# Mutating an antibody Fv against a tRNA_anti-like protein

The surface this antibody covers is mostly β-strand and loop, with a helix at one edge and exposed hydrophobic side chains lying among charged and polar ones. It belongs to a tRNA_anti-like protein from an unclassified Flavihumibacter, and the sequence shown may be a single domain.

Target sequence: MAIAIGAGYILYEYRKLPADLTERKADFSMSAKKLAEEFHLNEALAEQNYTGKILEVSGPVKEINSEEYLMILGDSSYPVMISCALKPGGEKLILNEGTKANVVIRGVCTGYLLDVQLNNGVIINKN

Starting Fv: VH: DVKLVESGGGLVKLGGSLKLSCAASGFSFVLYIMSWVRQTPEKRLELVATISRHSGSSYHPDTMKGRFTISRDNAKNTLYLQMSSLKSEDTALYYCARILVGDSFVIDYWGQGTTLTVSS VL: DVVMTQTPLSLPVSLGDPASISCRSSQSVVHGNGNTYLHWYLQKPGQSPKLLIYKVSNRASGVPDKFSGSGSGTDFTLKISRVEAEDQGVYFCSQYRNKPFTFGGGTKLEIK

All structures and outcomes here are computed predictions, not laboratory measurements. Antibody residues are marked HC (heavy chain) or LC (light chain), and unmarked residues are the target's. Numbering runs sequentially along each chain rather than following an antibody scheme.

At the start, HC Ile33, HC Ile99 and LC Phe101 gather around Leu113, while HC Thr50 and HC Ser52 meet Leu114. HC Leu31 rests on Asn65 and Leu70. Salt bridges join HC Arg53 to Asp115 and LC Lys99 to Glu43. Each round mutates the running best and is compared with it.

## Round 1: LC Gly32Leu

What happens when a CDR-L1 glycine becomes leucine?

The mutation brings a predicted gain and becomes the running best. Glycine only grazes Thr51, whereas leucine settles against it, and the antibody adjusts its position. A branched hydrocarbon side chain plausibly covers threonine surface that glycine cannot reach.

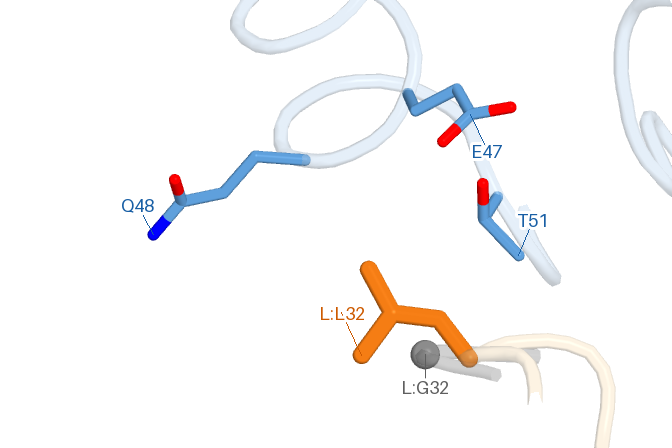
LC Gly32Leu near Glu47, Gln48 and Thr51, with the old side chain gray, the new one orange and target residues blue. The close-ups each come from a single predicted structure, whose polar contacts are dashed; the text counts only contacts that most of the models share.

## Round 2: LC Arg97Leu

How does leucine fare in place of a CDR-L3 arginine?

It scores below the running best and is dropped. Arginine makes only glancing contact with Glu47, and leucine has no lasting partner, although HC Ser28 gains a hydrogen bond to Asn65. The positive charge may help near this acidic helix even without a salt bridge.

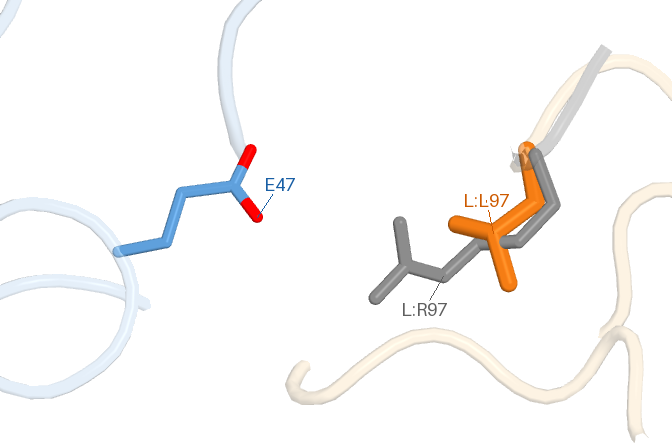
LC Arg97Leu beside Glu47.

## Round 3: HC Ser52Tyr

What does a large aromatic residue do at this CDR-H2 position?

The result is a large predicted loss, so serine stays. Tyrosine keeps the contact with Leu114 and adds a hydrogen bond to its backbone. However, the antibody moves, and HC Phe105 loses Gly111 and Tyr112. The ring may be too bulky to fit without disturbing the wider interface.

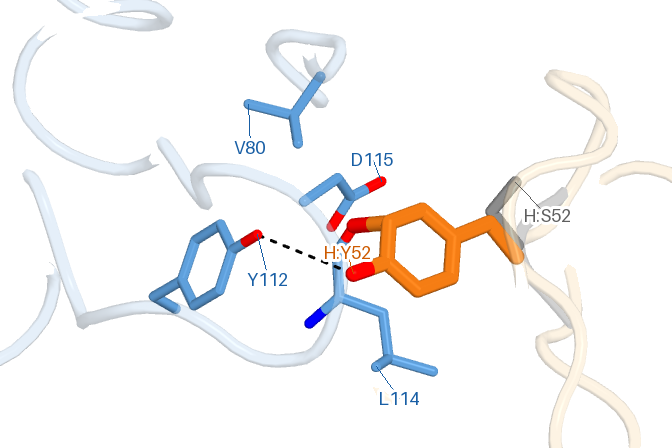
HC Ser52Tyr near Val80, Tyr112, Leu114 and Asp115, with the old binder overlaid on the new pose.

## Round 4: HC Tyr32Met and HC Ser58Trp

What follows from removing a ring in CDR-H1 and adding one in CDR-H2?

This pair is predicted to bind worse and is discarded. HC Tyr32 hydrogen-bonds to Glu68, while methionine, with no hydroxyl, finds no stable contact. Tryptophan skims Leu114 just as serine does. The missing bond is a plausible cause, but the pose also moves and neither mutation is tested alone.

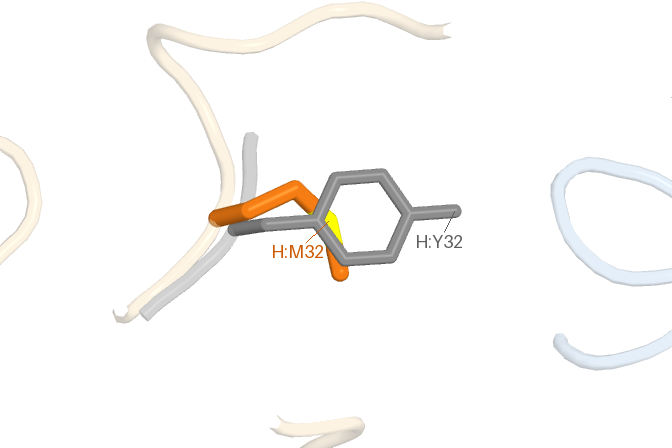
HC Tyr32Met, with the old binder overlaid on the new pose and no target residue close enough to draw.

## Round 5: HC Leu31Asp and HC Ser52Gly

How does an acid in CDR-H1 combine with a glycine in CDR-H2?

The design scores far below the running best and goes no further. HC Leu31 lies against Glu63, Asn65 and Leu70. Aspartate retains the latter two and hydrogen-bonds to Asn65, but brings negative charge close to Glu63. Glycine, meanwhile, nearly loses touch with Leu114. Repulsion and thinner packing could both contribute.

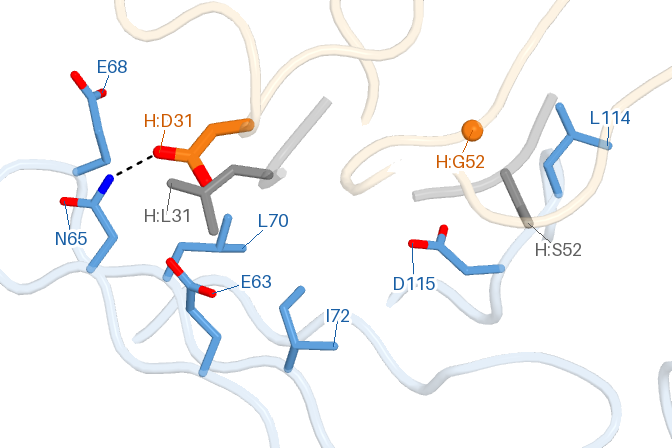
HC Leu31Asp and HC Ser52Gly among Glu63, Asn65, Leu70 and Leu114.

## Round 6: HC Thr50Phe, LC His31Asn and LC Phe101Leu

What comes of changing CDR-H2, CDR-L1 and CDR-L3 together?

A predicted loss follows, and none of the mutations is kept. HC Phe50 meets Leu113 where threonine meets Leu114. LC Asn31 gives up histidine's hydrogen bond to Glu47 and only brushes Thr51 and Thr110. LC Leu101 loses the ring's hold on Leu113. In this altered pose, the new phenylalanine apparently cannot make up for what is removed.

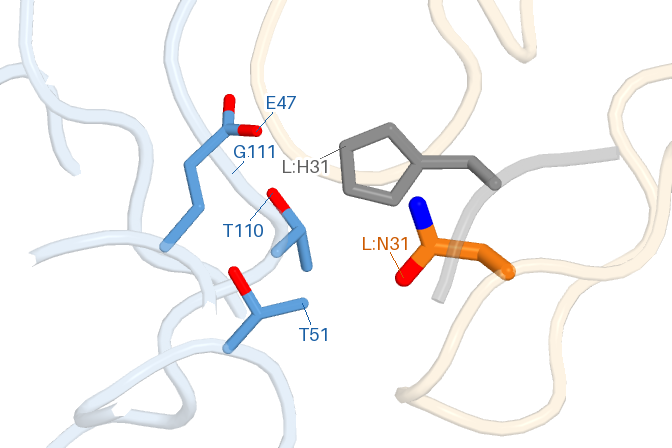
LC His31Asn near Glu47, Thr51, Thr110 and Gly111.

## Round 7: HC Leu31Tyr and LC Leu32Glu

What if the leucines in CDR-H1 and CDR-L1 become tyrosine and glutamate?

The variant is predicted to bind far worse, and both leucines remain. Tyrosine leaves the Glu63–Asn65–Leu70 patch for Ala85 and the Leu86 backbone, while glutamate trades Thr51 for Ala44. As the antibody slides, HC Arg53 loses its salt bridge and LC Asn33 its bond to the Thr110 backbone. The leucines may help seat the antibody, though their shares cannot be separated.

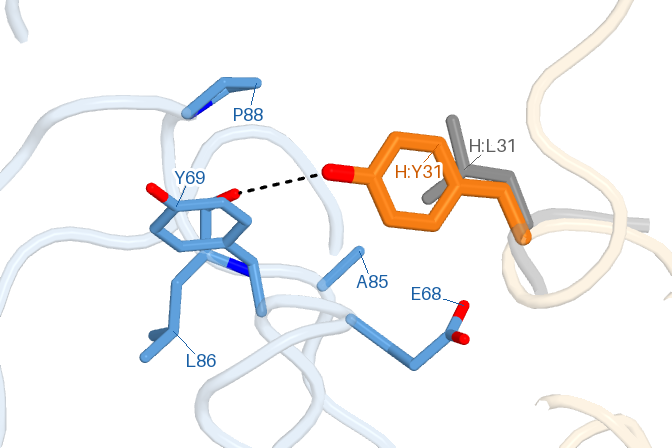
HC Leu31Tyr near Glu68, Ala85 and Leu86, with the old binder overlaid on the new pose.

## Round 8: HC Ser58Trp and HC Asp103Ser

How does the CDR-H2 tryptophan perform alongside a serine in CDR-H3?

The combination scores below the running best and is set aside. Tryptophan again hardly reaches Leu114. HC Asp103 touches Thr110 and hydrogen-bonds to Asn119, but the shorter serine holds neither in the shifted complex. Both designs containing this tryptophan lose, so aspartate's removal need not be the cause.

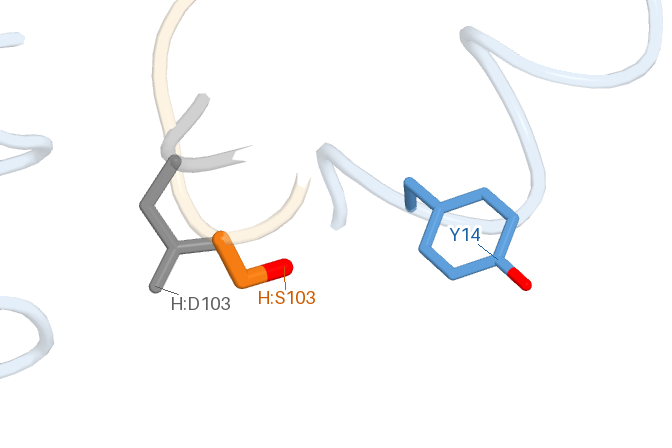
HC Asp103Ser near Tyr14, with the old binder overlaid on the new pose.

## Round 9: HC Ile33Val

What is the effect of trimming one carbon from this CDR-H1 residue?

The prediction is a loss, so isoleucine is retained. Both residues contact Leu113, yet the valine design adopts a different pose. The local contacts do not explain this, though isoleucine may fill the space more snugly.

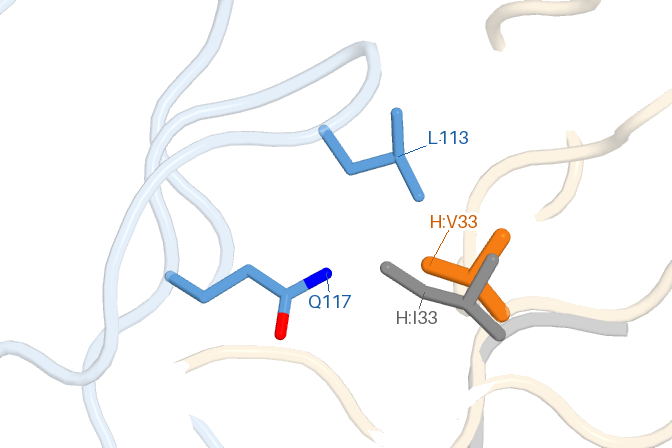
HC Ile33Val near Leu113 and Gln117, with the old binder overlaid on the new pose.

## Round 10: HC Thr50Ala and HC Ser57Arg

What happens when one CDR-H2 side chain shrinks and another grows?

Predicted binding is about the same, and the running best stands. Alanine all but loses threonine's contact with Leu114. Arginine replaces serine's faint contacts with hydrogen bonds to His40 and Tyr112 and packing against Val80. HC Phe105 also parts from Gly111 and Tyr112, so gains and losses may cancel.

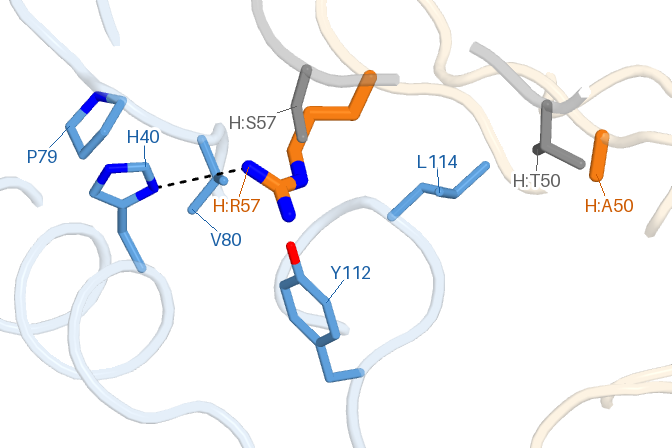
HC Ser57Arg and HC Thr50Ala near His40, Val80, Tyr112 and Leu114.

## Round 11: HC Val30Asn, HC His54Tyr and HC Asp103Pro

How does a mutation in each heavy-chain CDR add up?

The design scores level with the running best and is not adopted. Asparagine turns valine's contact with Glu63 into a hydrogen bond. Tyrosine also bonds to Glu63, lying against Lys62 and Ile72 where histidine touches Met81. With the pose adjusted, proline exchanges Thr110 and Asn119 for Tyr9 and Glu13. The aspartate's bond thus seems dispensable, at least in this combination.

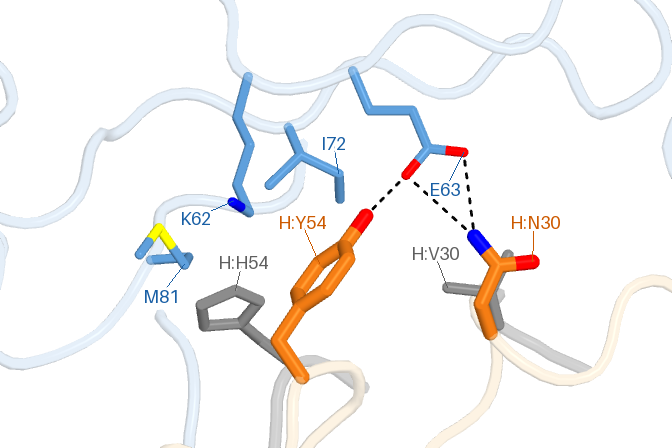
HC His54Tyr and HC Val30Asn near Lys62, Glu63, Ile72 and Met81, with the old binder overlaid on the new pose.

## Round 12: HC Ser57Ala, HC Phe105Gly and LC Asn33Asp

What results from smaller residues in CDR-H2 and CDR-H3 plus an acid in CDR-L1?

This set is predicted to bind worse and is abandoned. Alanine firms up serine's weak contact with Leu114, but glycine surrenders the ring's coverage of Gly111, Tyr112 and most of Leu113. Aspartate, lacking asparagine's side-chain hydrogen-bond donor, loses the Thr110 backbone and rests on Thr51. LC Phe101 also leaves Leu113. Weaker coverage of this central stretch is a likely explanation.

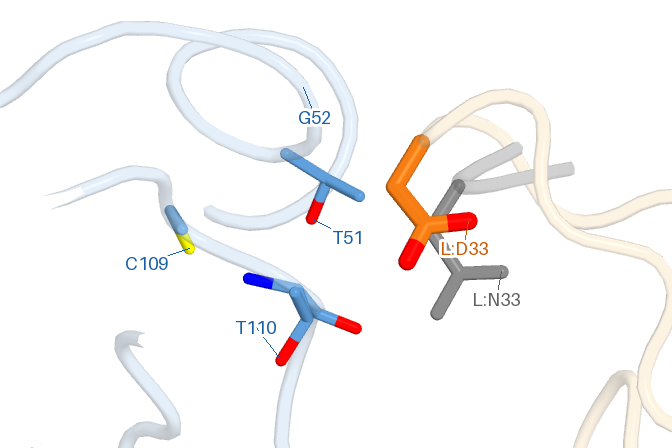
LC Asn33Asp near Thr51, Gly52, Cys109 and Thr110.

## Round 13: HC Val30Lys, HC Ser58Thr and HC Phe105Tyr

What do a CDR-H1 lysine and conservative swaps in CDR-H2 and CDR-H3 bring?

They yield a predicted gain, and all enter the running best. Lysine keeps valine's contact with Glu63 and adds a salt bridge. Threonine, like serine, scarcely meets Leu114. Tyrosine stays against Tyr112 and Leu113, gives up Gly111 and hydrogen-bonds to the Tyr112 backbone. The new polar interactions probably help, but no mutation is isolated.

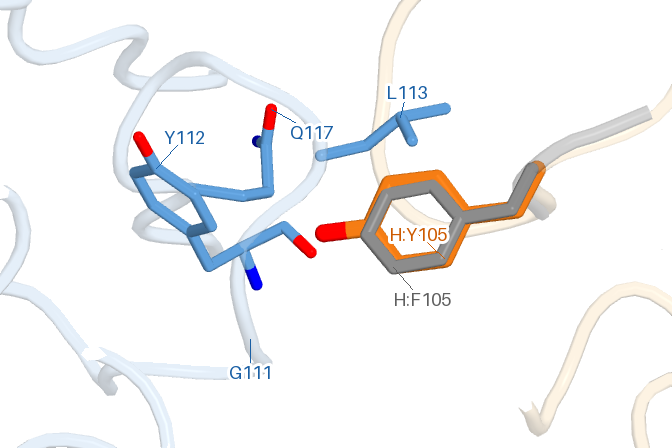
HC Phe105Tyr among Gly111, Tyr112, Leu113 and Gln117.

## Round 14: HC Arg53Pro and HC Gly56Leu

How does CDR-H2 respond to proline and leucine in place of arginine and glycine?

The pair scores above the running best and replaces it. Proline keeps arginine's contact with Ile72 but forfeits the Ser83 hydrogen bond and Asp115 salt bridge. Glycine merely grazes Pro79, whereas leucine covers Val80 and Met81. As the antibody resettles, HC Ser28 bonds to Glu68 and HC Asp103 loses its bond to Asn119. Added hydrophobic burial may outweigh the polar losses, and proline may stiffen the loop.

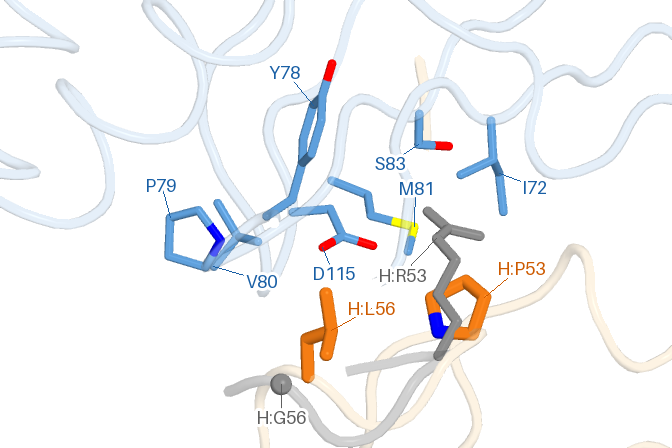
HC Arg53Pro and HC Gly56Leu near Ile72, Val80, Met81, Ser83 and Asp115.

## The resulting design

The best design overall carries LC Gly32Leu with HC Val30Lys, HC Arg53Pro, HC Gly56Leu, HC Ser58Thr and HC Phe105Tyr. It is predicted to bind far better than the start, with a confidently modelled interface in which HC Tyr105 now hydrogen-bonds to Thr110 and lies against Gln117.

Final Fv: VH: DVKLVESGGGLVKLGGSLKLSCAASGFSFKLYIMSWVRQTPEKRLELVATISPHSLSTYHPDTMKGRFTISRDNAKNTLYLQMSSLKSEDTALYYCARILVGDSYVIDYWGQGTTLTVSS VL: DVVMTQTPLSLPVSLGDPASISCRSSQSVVHLNGNTYLHWYLQKPGQSPKLLIYKVSNRASGVPDKFSGSGSGTDFTLKISRVEAEDQGVYFCSQYRNKPFTFGGGTKLEIK

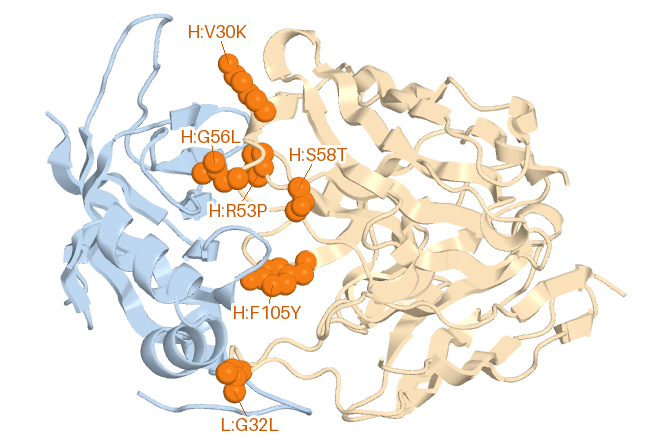
The whole final complex, with the target pale blue, the binder pale orange and side chains that differ from the start as orange spheres.

## What this target wants

The predictions favor close coverage of Leu113 by HC Ile33 and LC Phe101, and of Leu114 by modest side chains such as HC Thr50 and HC Ser52. Leucines suit the surrounding patches: HC Leu31 over Leu70, HC Leu56 over Val80 and Met81, and LC Leu32 over Thr51.

The acidic edge favors a positive charge and hydrogen-bond donors, with HC Lys30 at Glu63 and HC Ser28 and HC Tyr32 at Glu68. Thr110 offers hydrogen bonds to LC Asn33, HC Tyr105 and the HC Gly102 backbone. The Asp115 salt bridge appears replaceable.

Single mutations argue against tyrosine at HC 52, valine at HC 33 and leucine at LC 97. Combined mutations suggest, less firmly, avoiding an acid beside Glu63, tryptophan at HC 58, and removal of the rings at HC 32, HC 105 or LC 101.